# Antibody variants against an ACT domain-containing protein

Target, an ACT domain-containing protein from Actinomycetes: MPPPRVMILADASRTATVIEVRAHDRPGLLWRVGQALGSCGLQVRAAQVDTLGAEAVDVFYVVDEEGLPLEDPAALAAVREEVLAALR

Starting antibody Fv, numbered sequentially along each chain: VH: EVQLVQSGAEVKKPGESLKISCKGSGYDLTSYFISWVRQMPGKGLEWMGFIHPKRGKINYAPSFQGQVTISADKSISTAYLQWSSLKASDTAMYYCARSDAKKKHGGFDSWGQGTLVTVSS VL: DIQMTQSPSSLSASVGDRVTITCRASQSVINQLAWYQQKPGKAPKLLIYAASNLQSGVPSRFSGSGSGTDFTLTISSLQPEDFATYYCQQDLSSPLTFGQGTKVEIK

The two are predicted to dock like this:
Amino acid sequence: MPPPRVMILADASRTATVIEVRAHDRPGLLWRVGQALGSCGLQVRAAQVDTLGAEAVDVFYVVDEEGLPLEDPAALAAVREEVLAALR
Amino acid sequence: EVQLVQSGAEVKKPGESLKISCKGSGYDLTSYFISWVRQMPGKGLEWMGFIHPKRGKINYAPSFQGQVTISADKSISTAYLQWSSLKASDTAMYYCARSDAKKKHGGFDSWGQGTLVTVSS
Amino acid sequence: DIQMTQSPSSLSASVGDRVTITCRASQSVINQLAWYQQKPGKAPKLLIYAASNLQSGVPSRFSGSGSGTDFTLTISSLQPEDFATYYCQQDLSSPLTFGQGTKVEIK
């Protein structure tokens, strides 16, 4: 199984931060990712949930507390690491 | 009690500038996005862009980028749409509309009454 | 850009009829779909947000369903005040886009 991957899809939306998560599909995966996003001060506006083989392929549309995308590169890096940590 | 009141109808000639307004009342302007929506005569609705008045963030639809300017003055709860040089094809009804910046799901839950802009020689 | 296609473009119906309008997105908008009603000379009015949530003050004869790419607005028993043009709109990603509209006319 490939390791979990978290990508910020920079050009996918101008109204939300779009985060793609690829990880082994397991119970509670969405909850763990949601908790990580919440700890970063982000709200999930929408999520596309899918599976490719044994791998979950989930795309999250998130916004900050004021309804805007997160654009600061350091903040985005921190979010990516927090979500990766939740996948381990 | 939420109201968006737009400036009155405009009759203009090609090449003239124009700035129309949308004044909000009955809500905290900083909690909402203000969008501008065009409706050409006999046509459907077109989203032009929005502004987040508190953060100053502006987002344009690609076809309107560089064609209009969206702005706001939060001290008077007013959003603006302006053209530096009008064209006859700008003849349309222009609506402002708000969406809740804090809701998970957007929807334009309040609309101005519209500003008719007529551009003819 | 996400294209929104409504059908039909127009329909004629009688008071009391059940009316169904469909909206198809060119790619998934998940549940980020709104429905509006517009009467001649008036601004649009929000009916449904997030595909199926009834906006406050909107009569319960209006309902929305669907997810992904296919959405439906239903009026369970058409009333005289419901003769209008209806628009769907996705609000998942910029640019926000509307369907072409469906005109509901009296038969």

Nothing here is measured in a lab: every structure and every effect is a computed prediction.

## Phenylalanine in place of light Ile30

Phenylalanine in place of light Ile30 makes predicted binding far weaker. In CDR-L1, the isoleucine rests against target Ala46, Ala47, Gln48 and Tyr61. A rigid ring may be too bulky for this strand surface, but the variant cannot be placed reliably, so its contacts are unknown. The starting sequence remains the working design.

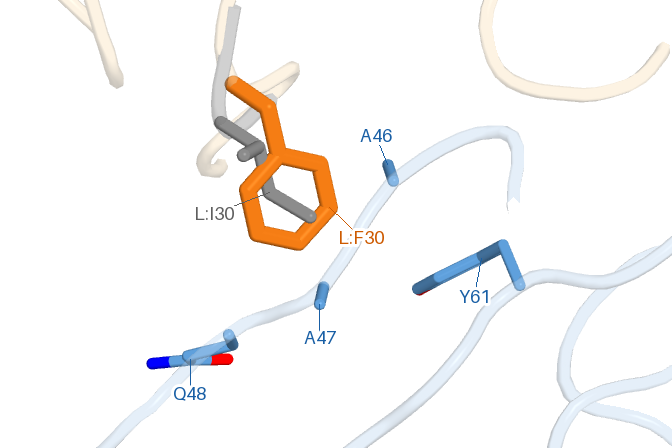
Phenylalanine (orange) in place of light Ile30 (gray), with target Ala46, Ala47, Gln48 and Tyr61 in blue. These views use one predicted model apiece and draw its polar contacts as dashes; the discussion ignores those that don't recur across predictions.

## Tyrosine in place of heavy Arg55, leucine in place of heavy Lys103

With tyrosine in place of heavy Arg55 and leucine in place of heavy Lys103, the binder is predicted to fall far short of the working design. Arg55, in CDR-H2, forms salt bridges with target Asp64 and Glu66, while Lys103, in CDR-H3, only grazes target Arg45. No dependable structure emerges, and neither change can be blamed alone. Both are dropped.

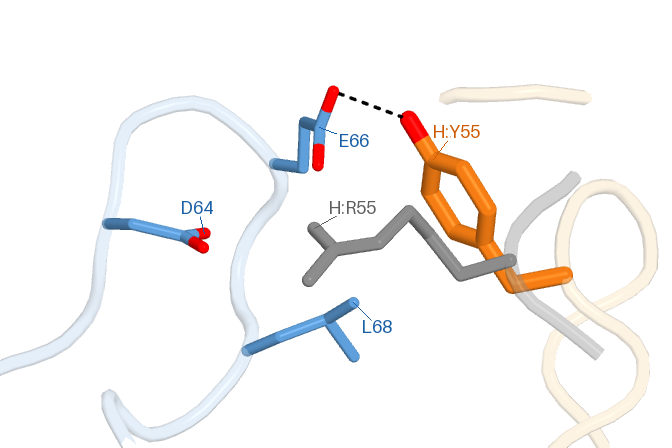
Tyrosine in place of heavy Arg55, with target Asp64, Glu66 and Leu68.

## Methionine in place of light Gln32

Methionine in place of light Gln32 is predicted to benefit binding. The CDR-L1 glutamine contacts target Ala46; methionine also reaches target Arg45, and heavy Lys104 settles against target Val44. A flexible nonpolar side chain probably suits the alanine methyl and the hydrocarbon part of the arginine. The change is kept.

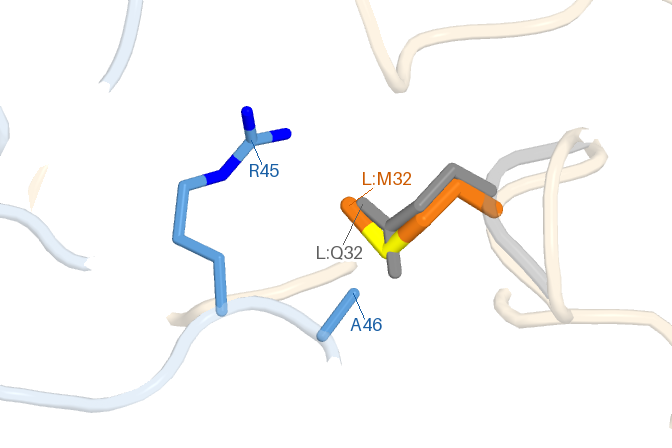
Methionine in place of light Gln32, with target Arg45 and Ala46.

## Threonine in place of light Ser28

In the variant with threonine in place of light Ser28, modelled recognition about equals that of the working design. Either hydroxyl hydrogen-bonds from CDR-L1 to target Gln48. Heavy Asn59 gains contact with target Arg14, and light Asp91 a salt bridge to target Arg45, without evident benefit. Serine stays.

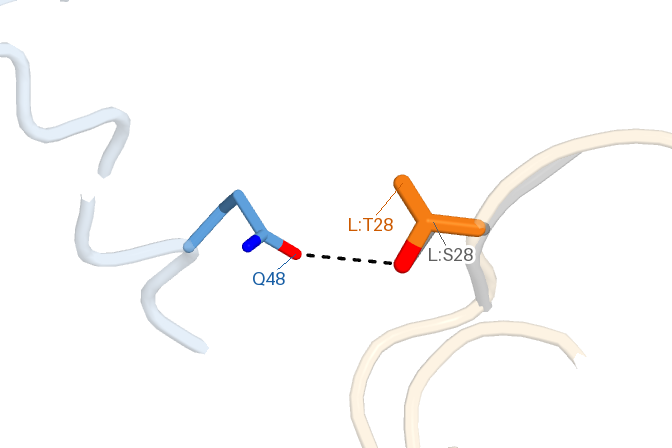
Threonine in place of light Ser28, with target Gln48.

## Arginine in place of light Met32

With arginine in place of light Met32, the binder is expected to lose affinity. Contact with target Ala46 survives, but the new positive charge sits near target Arg45, and heavy Lys104 leaves target Val44. Repulsion where methionine offers nonpolar contact is the likely cause. Methionine stays.

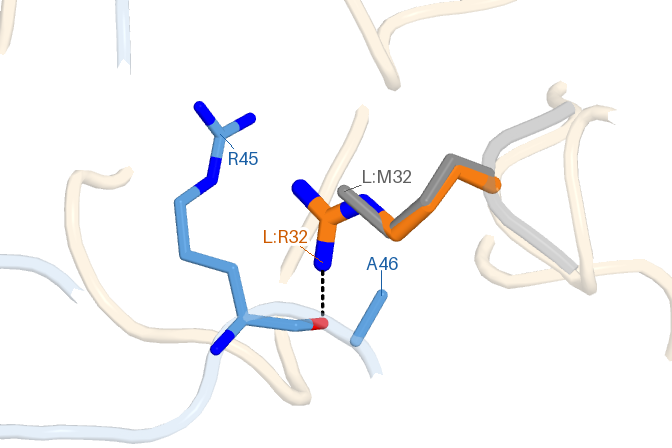
Arginine in place of light Met32, with target Arg45 and Ala46.

## Aspartate in place of light Ser93

With aspartate in place of light Ser93, computed affinity goes up sharply. The CDR-L3 serine has no lasting contact with the target. Aspartate lies against a target loop, hydrogen-bonding to its Ser13 and Thr15 and to the backbone of its Arg14 and Thr15. Light Ser94 also meets target Arg14. A carboxylate can accept several hydrogen bonds at once, which plausibly suits this cluster of hydroxyls and backbone amides. The change joins the working design.

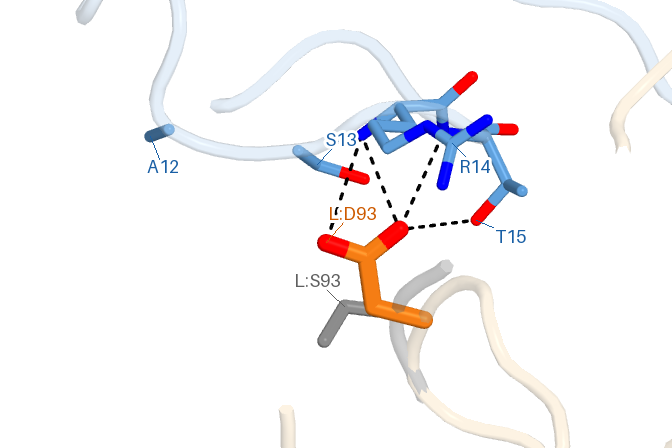
Aspartate in place of light Ser93, with target Ala12, Ser13, Arg14 and Thr15.

## Alanine in place of heavy Gly107

Alanine in place of heavy Gly107 makes no appreciable difference to predicted binding. Neither residue engages the target steadily from this CDR-H3 position, so the added methyl appears to have nothing to work on. Glycine is retained.

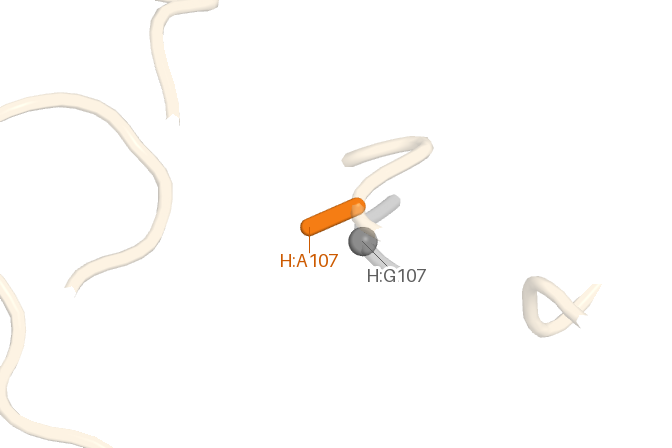
Alanine in place of heavy Gly107, with no target residue near enough to draw.

## Glutamine in place of heavy Lys104

With glutamine in place of heavy Lys104, the binder is predicted to perform like the working design. The CDR-H3 lysine now leans on target Arg45. Glutamine does too, and also touches target Val44 and hydrogen-bonds to its backbone. That bond may only repay the cost of displacing water. Lysine stays.

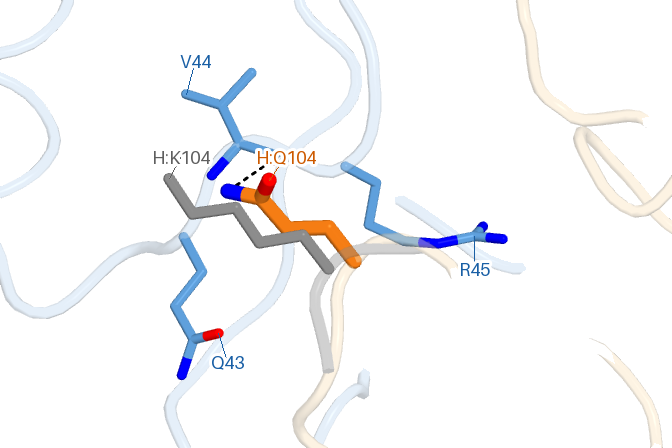
Glutamine in place of heavy Lys104, with target Gln43, Val44 and Arg45.

## Aspartate in place of light Ser28

Aspartate in place of light Ser28 is predicted to be neutral for binding. In the current working design the serine only brushes target Gln48, whereas aspartate hydrogen-bonds to it. Serine, threonine and aspartate fare alike, suggesting little preference among small polar residues here. The change is not kept.

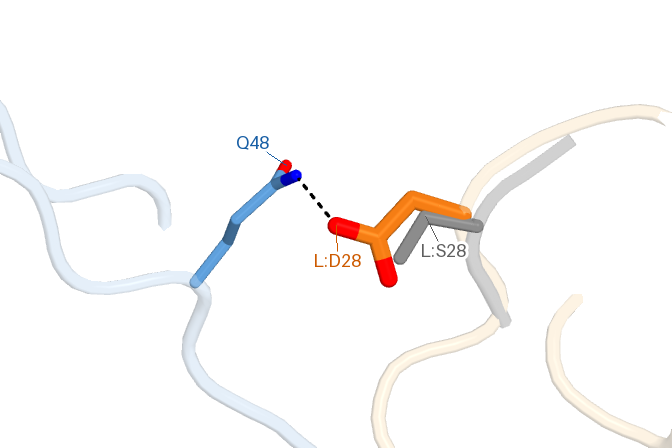
Aspartate in place of light Ser28, with target Gln48.

## Arginine in place of heavy Lys102

In the variant with arginine in place of heavy Lys102, predicted recognition is about unchanged. The CDR-H3 lysine skims target Gln43; arginine skims both it and target Glu65. No salt bridge forms, so the position seems peripheral. Lysine remains.

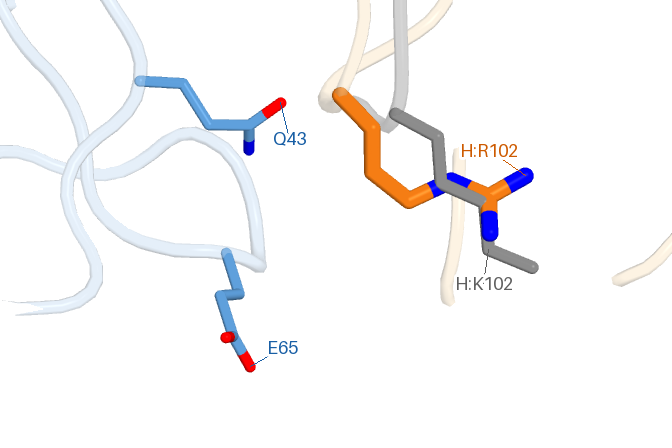
Arginine in place of heavy Lys102, with target Gln43 and Glu65.

## Glutamate in place of light Asp93

With glutamate in place of light Asp93, the binder shows a computed loss in affinity. Glutamate keeps the hydrogen bond to target Ser13 but loses those to target Thr15 and the loop backbone. A new bond from heavy Asn59 to target Arg14 does not compensate. The charge is the same, so the extra methylene probably carries the carboxylate out of position. Aspartate stays.

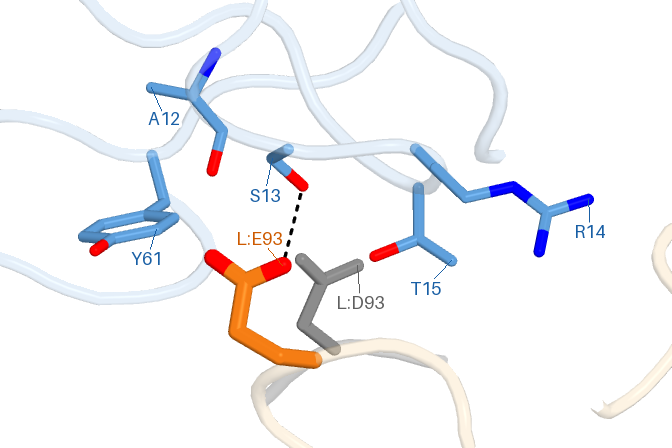
Glutamate in place of light Asp93, with target Ala12, Ser13, Arg14, Thr15 and Tyr61.

## Serine in place of heavy His52

With serine in place of heavy His52, predicted affinity holds steady. The CDR-H2 histidine touches target Glu66 and Leu68 and hydrogen-bonds to the Glu66 backbone. Serine keeps only the Leu68 contact, and heavy Lys54 loses its salt bridge to target Glu66. These interactions apparently contribute little on balance. Histidine is retained.

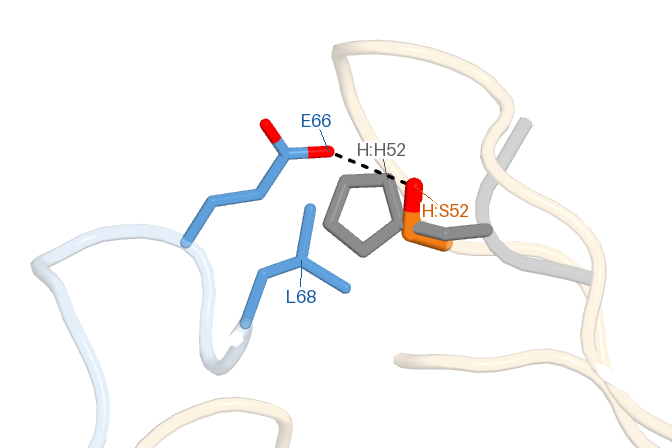
Serine in place of heavy His52, with target Glu66 and Leu68.

## Lysine in place of heavy Arg55

Lysine in place of heavy Arg55 leaves modelled binding much the same. Lysine still lies along target Glu66 and Leu68 but lacks the salt bridges to target Asp64 and Glu66, which therefore look dispensable. Arginine stays.

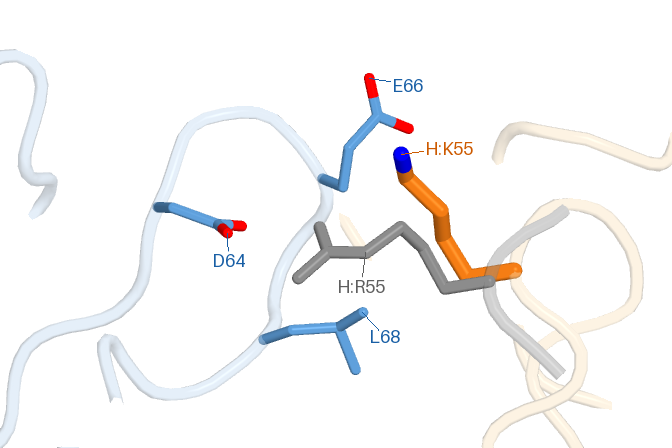
Lysine in place of heavy Arg55, with target Asp64, Glu66 and Leu68.

## Glycine in place of heavy Ser31, leucine in place of heavy Gly106

With glycine in place of heavy Ser31 and leucine in place of heavy Gly106, the binder is predicted to outperform the working design. Position 31, in CDR-H1, makes no stable target contact before or after. In CDR-H3, leucine rests on target Arg45 where glycine has no steady partner, while heavy His52 loses its packing against target Glu66. More nonpolar cover for Arg45 is a plausible explanation, but no variant separates the two changes. Both are carried forward.

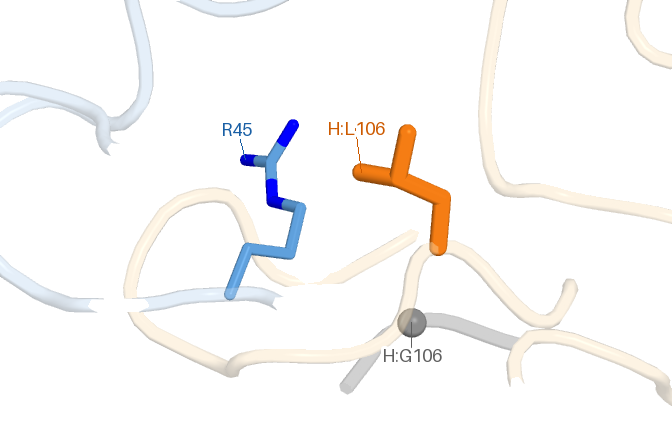
Leucine in place of heavy Gly106, with target Arg45.

## Threonine in place of light Leu92

Threonine in place of light Leu92 is predicted to be detrimental to binding. This CDR-L3 position keeps its backbone hydrogen bond to target Thr15 but loses contact with target Tyr61. Neighbouring light Asp93 also loses its bonds to target Thr15, although heavy Asn59 gains one to target Arg14. Leucine may both cover the aromatic ring and help position the aspartate. It stays.

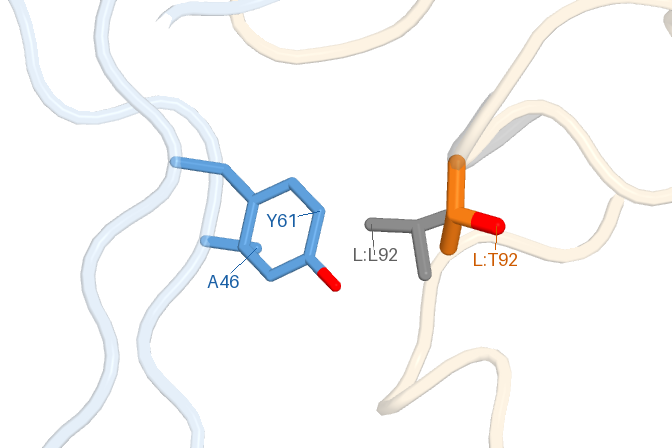
Threonine in place of light Leu92, with target Ala46 and Tyr61.

## Valine in place of heavy Arg55

In the variant with valine in place of heavy Arg55, computed recognition roughly matches the working design. Valine gives up the salt bridges but still touches target Glu66 and Leu68, again suggesting that charge is optional here. Elsewhere, heavy His52 regains packing against target Glu66, the heavy Ala101 backbone bonds to target Arg45, and light Ser94 bonds to target Arg14, while light Asp93 loses its bond to the target Thr15 backbone. Arginine is retained.

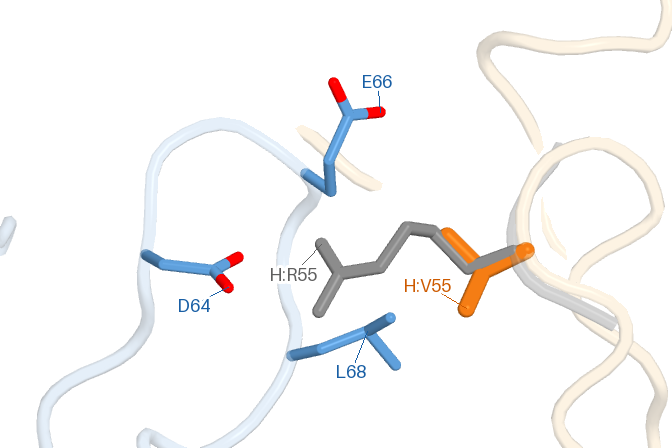
Valine in place of heavy Arg55, with target Asp64, Glu66 and Leu68.

## The final design

The best design carries light Met32, light Asp93, heavy Gly31 and heavy Leu106. It is predicted to bind far better than the start, with a confidently modelled interface.

Final sequence: VH: EVQLVQSGAEVKKPGESLKISCKGSGYDLTGYFISWVRQMPGKGLEWMGFIHPKRGKINYAPSFQGQVTISADKSISTAYLQWSSLKASDTAMYYCARSDAKKKHLGFDSWGQGTLVTVSS VL: DIQMTQSPSSLSASVGDRVTITCRASQSVINMLAWYQQKPGKAPKLLIYAASNLQSGVPSRFSGSGSGTDFTLTISSLQPEDFATYYCQQDLDSPLTFGQGTKVEIK

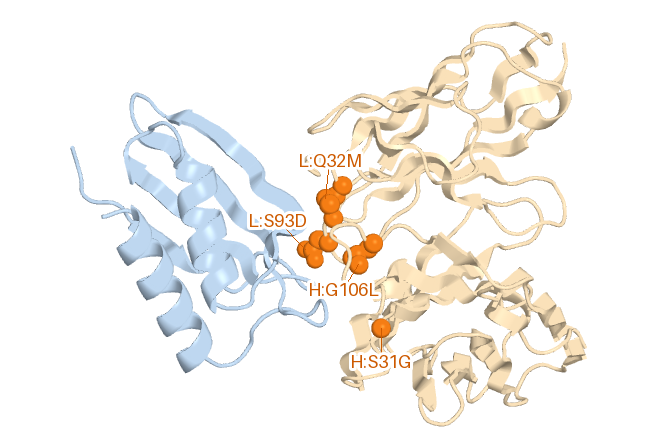
The final complex, with the target pale blue, the binder pale orange and the side chains that differ from the start as orange spheres.

## What this target wants

The predictions favor a short carboxylate at light 93, facing the target loop from Ser13 to Thr15. On the target strands they favor nonpolar, nonaromatic side chains: isoleucine at light 30 over Ala46 to Gln48 and Tyr61, methionine at light 32 against Arg45 and Ala46, and leucine at light 92 on Tyr61. Leucine at heavy 106 fits this pattern, though it is supported only together with heavy Gly31.

The CDR-H2 contacts around target Glu66 and Leu68 appear more forgiving: heavy 55 accepts arginine, lysine or valine, and heavy 52 accepts serine. Extra hydrogen bonds from light 28 or heavy 104 bring no predicted gain.

The predictions disfavor phenylalanine at light 30, a positive charge at light 32 beside target Arg45, a small polar residue at light 92, a longer acid at light 93, and heavy Tyr55 combined with heavy Leu103.